# Designing a minibinder against a DUF6916 protein

The target is a DUF6916 domain-containing protein from Azospirillaceae, possibly a single domain of it: MLDIVTRDMFFPHLDKKWVLEDGGGGYLELTLVKADPMHRTKIALVQRMPFLLIFRGPSDKIANEGTYNLSHPIVGTIEGVNVVPTMDLMDPDYPGARYYQVIFC

The starting binder is a helical miniprotein of 84 residues: SEMVDALDELYDELERLEKEMGYTDEDFEELNELYYDANYLRVVVRMNPSLSSSSEVQRKLRAVKRLVEDMDAEAKEYKEEENN

Predicted complex (target, then binder):
Amino acid sequence: MLDIVTRDMFFPHLDKKWVLEDGGGGYLELTLVKADPMHRTKIALVQRMPFLLIFRGPSDKIANEGTYNLSHPIVGTIEGVNVVPTMDLMDPDYPGARYYQVIFC
Amino acid sequence: SEMVDALDELYDELERLEKEMGYTDEDFEELNELYYDANYLRVVVRMNPSLSSSSEVQRKLRAVKRLVEDMDAEAKEYKEEENN
Repeated sequence: MLDIVTRDMFFPHLDKKWVLEDGGGGYLELTLVKADPMHRTKIALVQRMPFLLIFRGPSDKIANEGTYNLSHPIVGTIEGVNVVPTMDLMDPDYPGARYYQVIFC
Repeated sequence: SEMVDALDELYDELERLEKEMGYTDEDFEELNELYYDANYLRVVVRMNPSLSSSSEVQRKLRAVKRLVEDMDAEAKEYKEEENN
């Protein structure tokens, strides 16, 4: 399932709202702010070109590293996505925002 | 595994450096890229455990670690200048 997920599924929805859900009814609204191929880092022994997603979340609600369902009204739901907190991007329009990385490879 | 432990330690060091570095856009961009590199290597090893002994994966880990060490040295130098 995750091996058919492509960067092109995300790129048209930059700056749009996505939803991260755990299996217990909790959810978190995120904004997709980056969807980039990882050309520099690619391991030659792994055939697929990896890509990086960065999401911005609210300052007052935290997702810990874990496996979640990620959804968008048009794209649908992608199950079993590993989400990892990452550092602040220091956007002055979003002080204290929390950021998350997702890598498909 | 020893590789996964090493990558987790690298993540912890990156988080410490984030808190200790003075802010410039270039410093944050470089630190962000190291975060992404470390996480990618972690995902690769988790999905392909046999690659943890791969010379390619080990070389990339060492390259990331060297860059983190360089940034740590810069952070220590910056702190010394502030104290003087």

The site spans the target's strands (L52, V84, Q101, I103), loops (I43 to V46, E65, T86 to M90, C105) and helical R40 and T41. The binder's helix 2 lies across it, assisted mainly by helices 1 and 4. From here on, residues belong to the binder unless marked as the target's.

All structures and binding outcomes here are computed, and only experiments could confirm them. Each mutant is built from and compared with the current lead, initially the starting binder.

## Y36E and V43I

What happens when helix 2 trades a tyrosine for an acid and enlarges a valine? Predicted affinity increases, and this mutant becomes the current lead. Y36 lay against target L52 and I54; E36 keeps the former contact and adds a salt bridge to target R40. Residue 43 moves from target C105 to I103. Charge pairing plausibly helps, although neither change is tested alone.

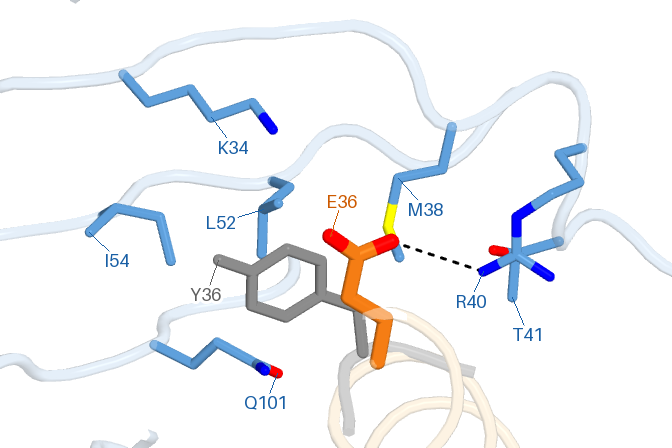
Y36E, with the old side chain gray, the new one orange, and target residues including R40, L52 and I54 blue. Dashes in these pictures mark polar contacts in a single prediction; the text counts only contacts that most of the models share.

## Y35N, Y40H and E56S

How do smaller side chains fare in helices 2 and 4? The mutant scores far below the current lead. It has no reliable docked structure, so only the old contacts offer clues. Y35 rested on target T86 and M87, Y40 nestled among target T41 to I43, P50, I103 and C105, and E56 hydrogen-bonded to the target's A44 and L45 backbone. Shorter replacements probably cannot reach all these partners.

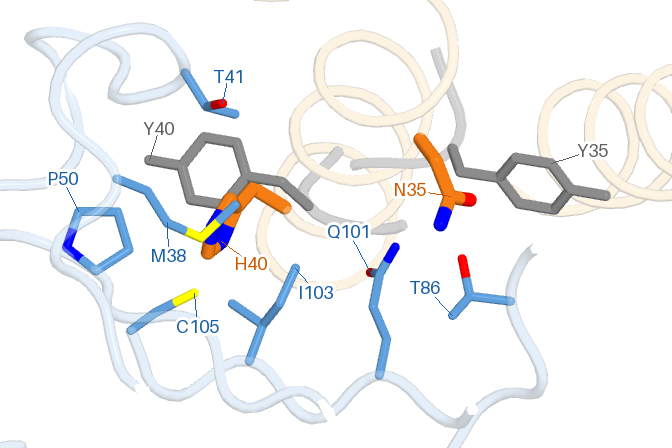
Y40H and Y35N laid onto the earlier pose, near target T41, P50, T86 and I103.

## E15I, E18N and E26A

What follows from removing three acids in helices 1 and 2? Predicted affinity is essentially unchanged, and the current lead stays. N18 still touches target M87 but loses E18's hydrogen bond to the target's D88 backbone. Positions 15 and 26 make little or no contact either way. That bond appears dispensable in this setting.

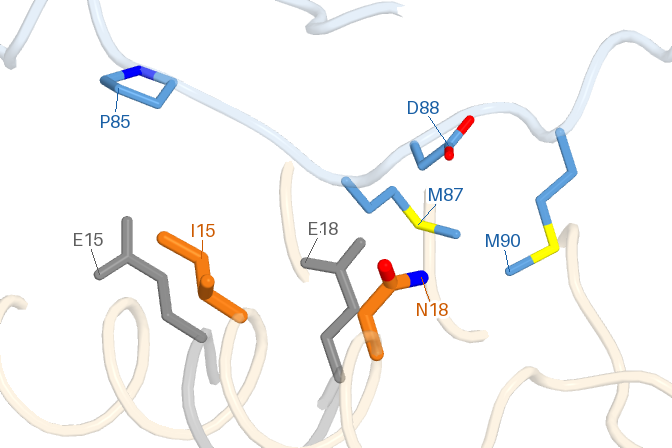
E18N and E15I beside target P85, M87 and D88.

## E26A, F28R and N32Q

How does reworking the start of helix 2 affect binding? The modelled interaction gets stronger, and all three changes carry forward. Like F28, R28 lies against target M87 and M90; it gives up target L89 but hydrogen-bonds to the target's D88 backbone. Arginine's hydrocarbon stem and polar tip may suit this loop, though its contribution is not isolated. Q32 keeps contact with target M87, and position 26 remains outside the interface.

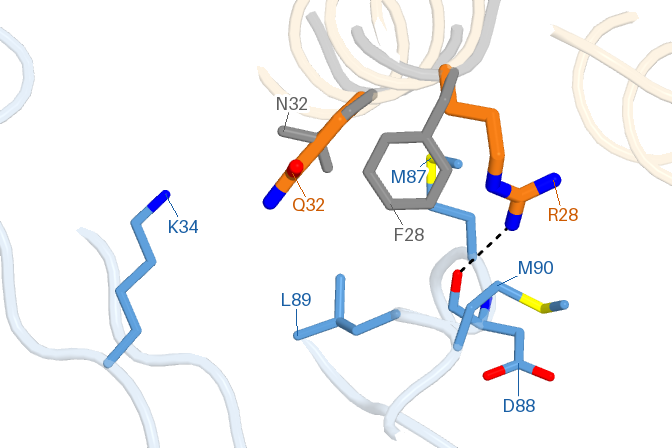
F28R and N32Q along target M87, D88, L89 and M90.

## Y11Q, R28N and L31S

What do smaller polar residues do in helices 1 and 2? This mutant is predicted to bind more weakly. Q11 keeps Y11's hydrogen bond to the target's P85 backbone but loses target V84 and Q101. N28 loses target M90 and D88, while both N28 and S31 still touch target M87. Reduced packing is a likely cost.

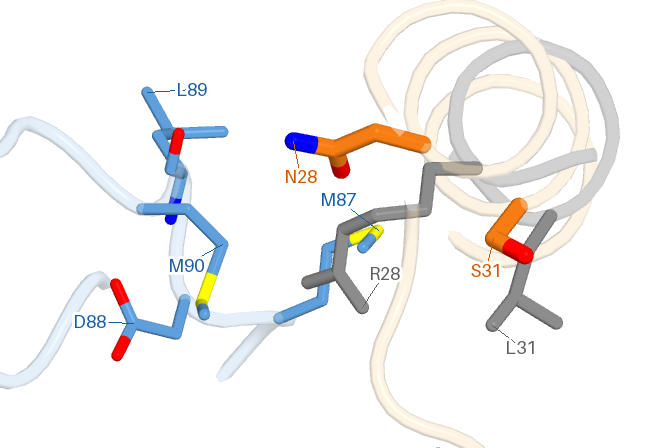
R28N and L31S near target M87, D88 and M90.

## R28E, D37S and E56Q

What if one charge is reversed and two are neutralized across helices 2 and 4? Predicted affinity decreases. E28 cannot donate arginine's hydrogen bond to the target's D88 backbone, and S37 lacks D37's salt bridge to target R40 and hydrogen bond to target T41. Q56 preserves E56's contacts, which points toward the other two changes.

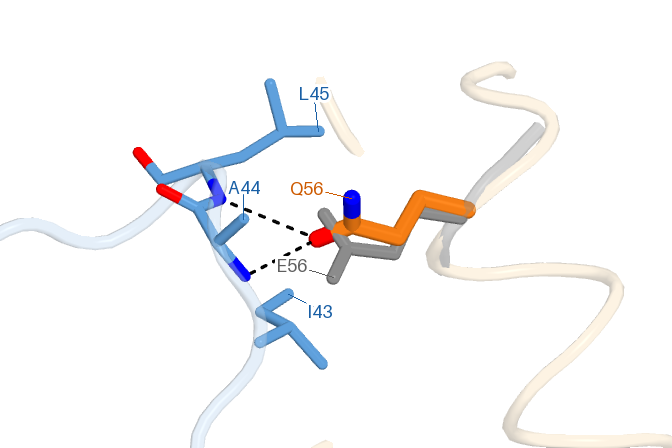
E56Q beside target I43, A44 and L45.

## R28S, E36K and E56R

How do helices 2 and 4 respond when two acids become bases and an arginine becomes serine? The combination is computed to be highly unfavorable, and no dependable pose emerges. K36 would put a positive charge where E36 paired with target R40. S28 and R56 may also disrupt their predecessors' hydrogen bonds to the target backbone.

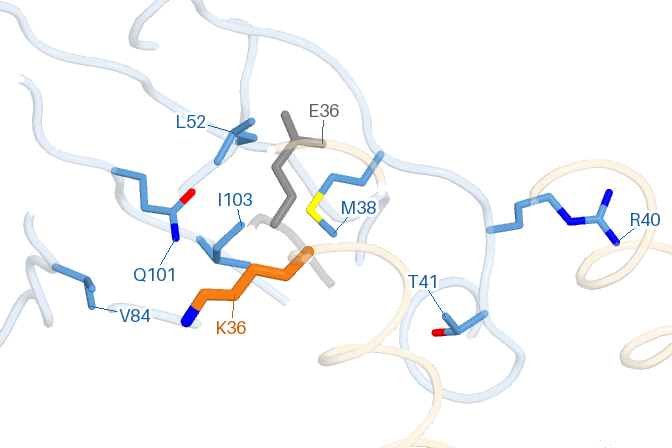
E36K with target R40, T41 and L52 among its neighbors.

## Y11L, E18N and R42F

What comes of shortening two helix 1 residues and adding a ring to helix 2? The modelled interaction gets much weaker. L11 loses Y11's hold on target V84, P85 and Q101, and F42 cannot replace R42's salt bridge to target E65. N18 retains E18's contacts here, so positions 11 and 42 are likelier causes.

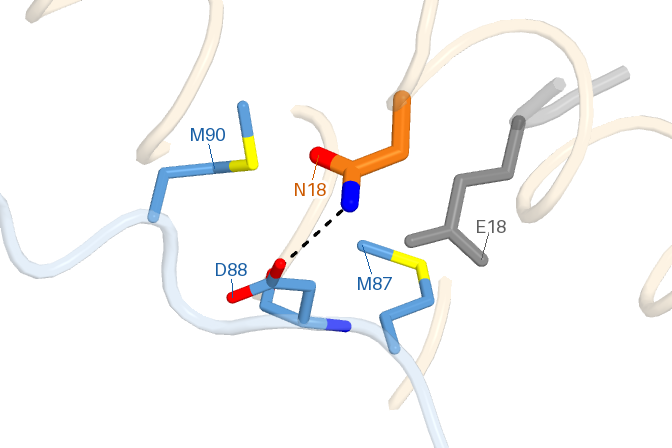
E18N near target M87, D88 and M90.

## E18N and Y35N

What is the effect of a new asparagine in each of the first two helices? The mutant scores below the current lead. N35 hydrogen-bonds to target T86 and Q101 but gives up the ring's packing against target T86 and M87. Positions 18 and 28 both lose their bonds to the target's D88 backbone. The new polar contacts apparently do not compensate.

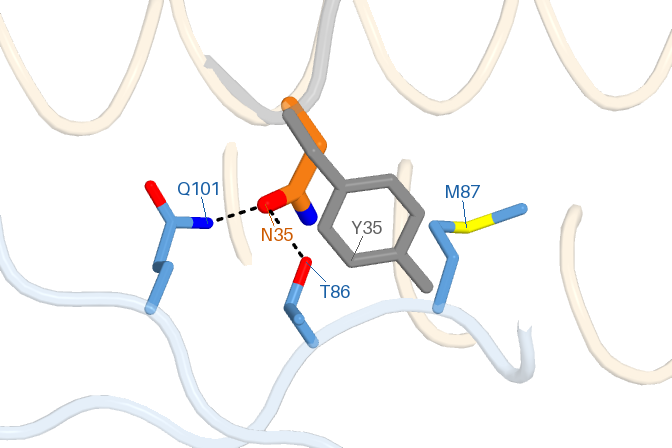
Y35N beside target T86, M87 and Q101.

## D37M and V57D

What if helix 2 loses an aspartate and helix 4 gains one? Predicted affinity decreases sharply. M37 rests against target T41 without D37's hydrogen bond, and the salt bridges from positions 36 and 37 to target R40 disappear. V57 only grazed target I43, and D57 brings a charge near that nonpolar side chain, possibly a further penalty.

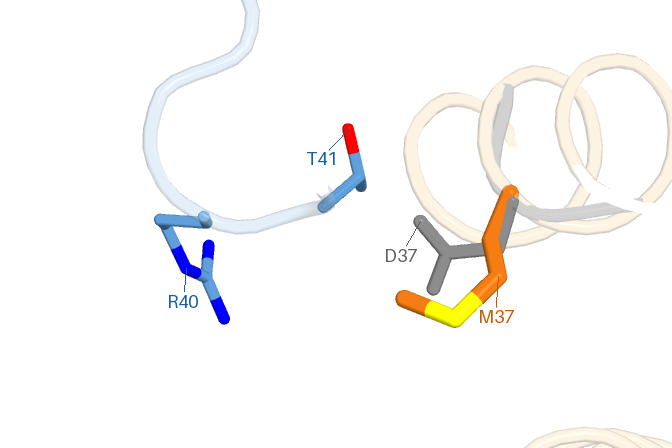
D37M next to target R40 and T41.

## E18I, R46V and E56R

How do branched nonpolar residues in helices 1 and 2 combine with an arginine in helix 4? The mutant is predicted to bind far more weakly. I18 keeps target M87 but cannot hydrogen-bond to target D88, and V46 loses the salt bridge to target E65. R56 merely brushes target A44, where E56 gripped the loop backbone. Any of these losses could contribute.

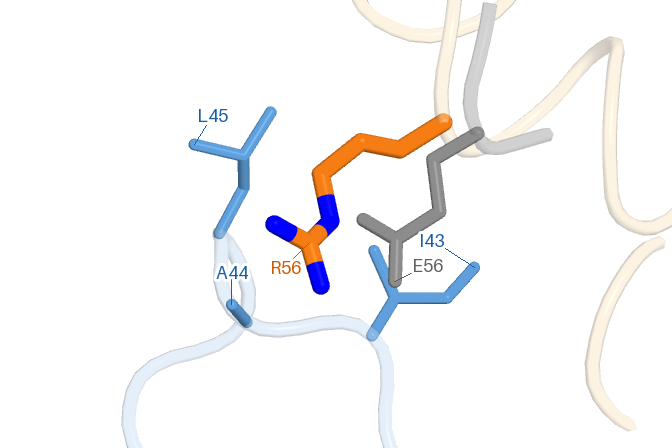
E56R near target I43, A44 and L45.

## D37K, R42S and R46K

What happens when three charged residues of helix 2 are replaced? The result scores far below the current lead. K37 loses D37's pairing with target R40 and may be repelled by it. S42 no longer reaches target E65, whereas K46 preserves R46's salt bridge there, making it the least likely culprit.

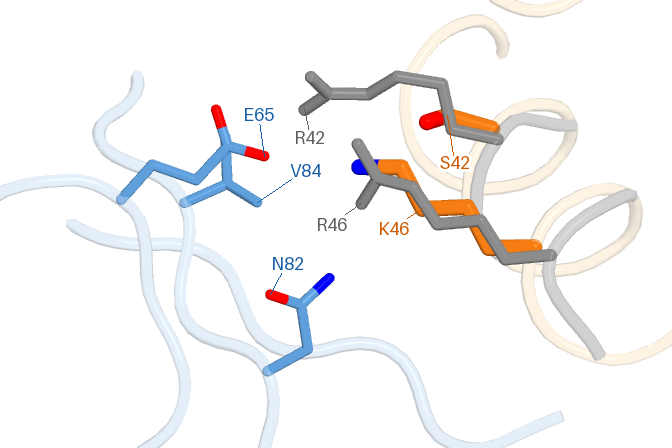
R46K and R42S with target E65, N82 and V84.

## Y35N, S54Y and K60L

What results from changing helix 2, helix 4 and the loop preceding it? The modelled interaction gets weaker. N35 keeps touching target M87 and replaces ring packing on target T86 with a hydrogen bond. Y54 loses serine's faint contact with target L45, and L60 loses K60's contacts with target T41 and I43. E33's salt bridge to target R40 also goes, so the cost may be distributed.

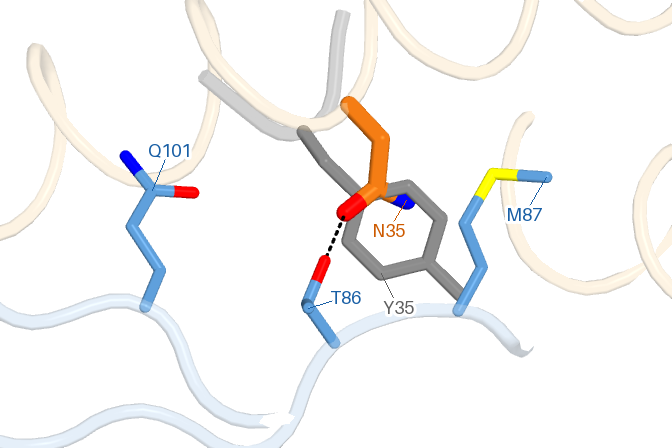
Y35N among target T86, M87 and Q101.

## Y11I and K60L

How do aliphatic replacements fare in helices 1 and 4? The pair is computed to be strongly unfavorable. I11 keeps none of Y11's contacts with target V84, P85 and Q101, while L60 retains target I43 but loses target T41. Together with the Y11Q and Y11L mutants, this suggests that tyrosine's reach and hydroxyl matter.

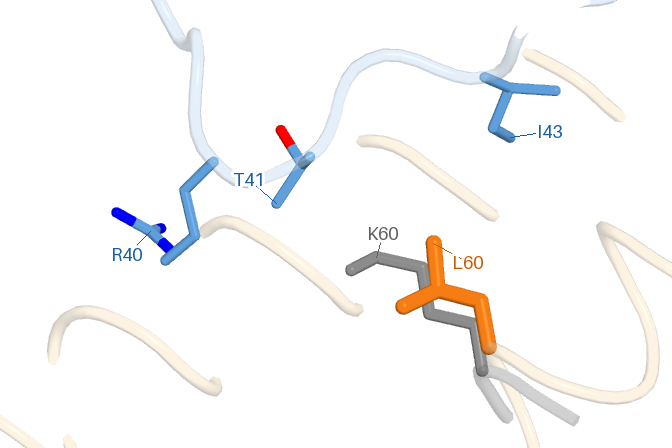
K60L beside target R40, T41 and I43.

## E15I, G22T and V44L

What follows from changes in helix 1, the next loop and helix 2? This mutant is predicted to bind more tightly and becomes the current lead. V44 touched target V46 alone; the longer L44 also reaches target I43 and C105. Neither I15 nor T22 makes a lasting contact, so fuller nonpolar packing at 44 is the simplest explanation, though effects on the binder's fold remain possible.

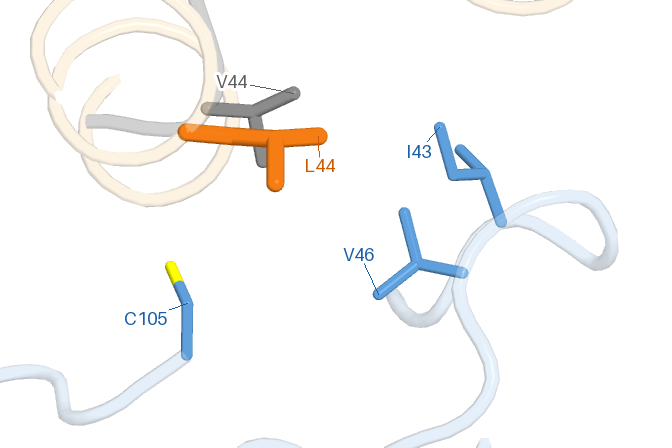
V44L among target I43, V46 and C105.

## E18N and D72G

What if acids in helices 1 and 4 become asparagine and glycine? Predicted affinity decreases. N18 stays against target M87, but neither it nor R28 now bonds to the target's D88 backbone. Position 72 is off the interface before and after, although glycine could loosen its helix.

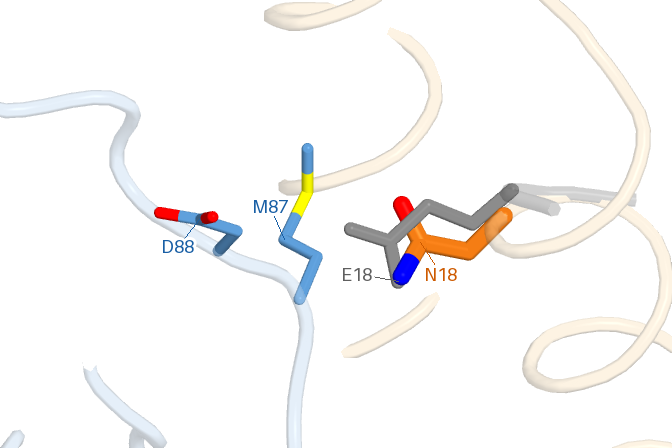
E18N next to target M87 and D88.

## E18N and S54D

How does the same helix 1 change behave alongside an aspartate in a loop? The mutant scores below the current lead, and the binder shifts on the target. N18 loses target M87 and D88, D54 loses serine's glancing contact with target L45, and E2 now meets target I43 and A44. The local contacts do not explain the shift.

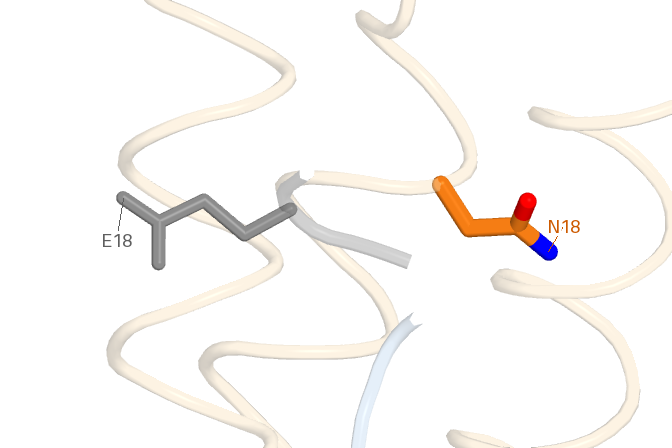
E18N, with the old binder laid onto the new pose and no target residue close enough to draw.

## E2R, S53R and S54D

What do arginines in helices 1 and 3 do alongside that aspartate? The modelled interaction gets weaker, again with a shifted pose. R2 newly grazes target A44, R53 and D54 make no lasting contact, and Y11 leaves target V84 and P85. Both shifted mutants share S54D, which implicates it without proving the case.

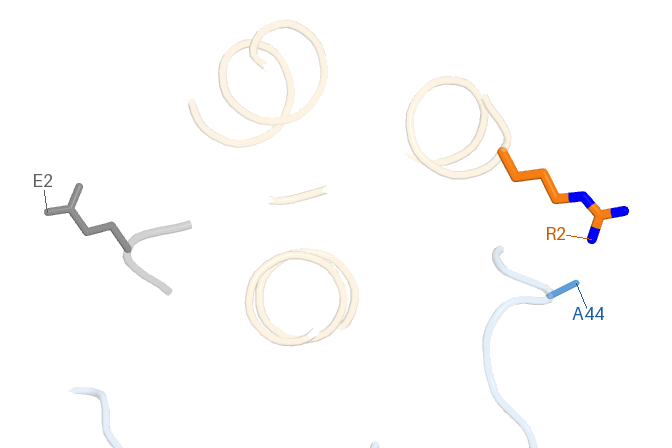
E2R near target A44, with the old binder laid onto the new pose.

## Y35N, N39L and I43V

What comes of rearranging polar and nonpolar residues along helix 2? The set is computed to be unfavorable. N35 again exchanges ring packing for hydrogen bonds to target T86 and Q101. L39 gains target V84 but loses N39's hydrogen bond to target Q101, and V43 keeps target C105 while losing target N82. The added contacts seem insufficient to offset the losses.

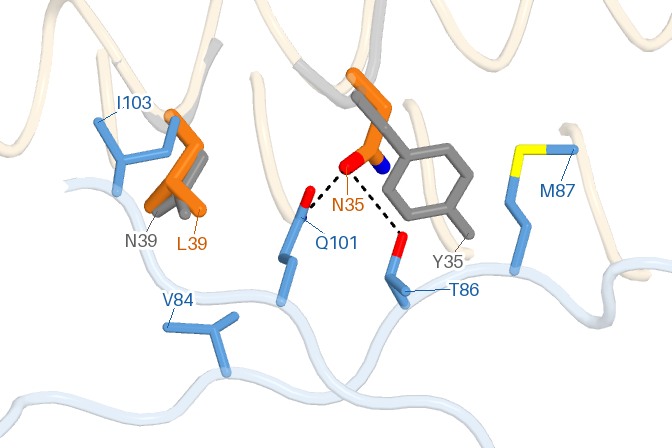
N39L and Y35N with target V84, T86, M87, Q101 and I103.

## The resulting design

The best design overall carries E15I, G22T, E26A, F28R, N32Q, Y36E, V43I and V44L. It scores far above the starting binder, and its interface is predicted with confidence.

Its sequence is: SEMVDALDELYDELIRLEKEMTYTDADREELQELYEDANYLRILVRMNPSLSSSSEVQRKLRAVKRLVEDMDAEAKEYKEEENN

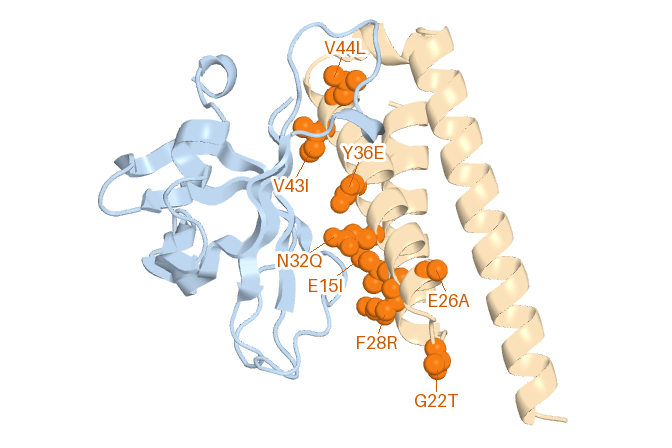
The whole final complex, with the target pale blue, the binder pale orange and side chains that differ from the start as orange spheres.

## What this target wants

The predictions favor a helix that combines nonpolar packing with matched charges, although every mutant carries several changes, so individual roles are inferred. Acids at 33, 36 and 37 surround target R40, and bases at 42 and 46 pair with target E65. Tyrosines at 11, 35 and 40 supply broad packing, N39 hydrogen-bonds to target Q101, and sizeable aliphatic residues at 43 and 44 cover the area around target C105.

At the loops, the predictions favor long polar side chains that both pack and bond to backbone: E18 and R28 at target M87 and D88, and E56 at target I43 to L45, where glutamine makes similar contacts.

They disfavor combinations that put positive charge at 36, 37 or 56, remove the acid at 37 or the bases at 42 and 46, shrink the tyrosines at 11, 35 and 40, or place aspartate at 54 or 57 near the target's nonpolar loop.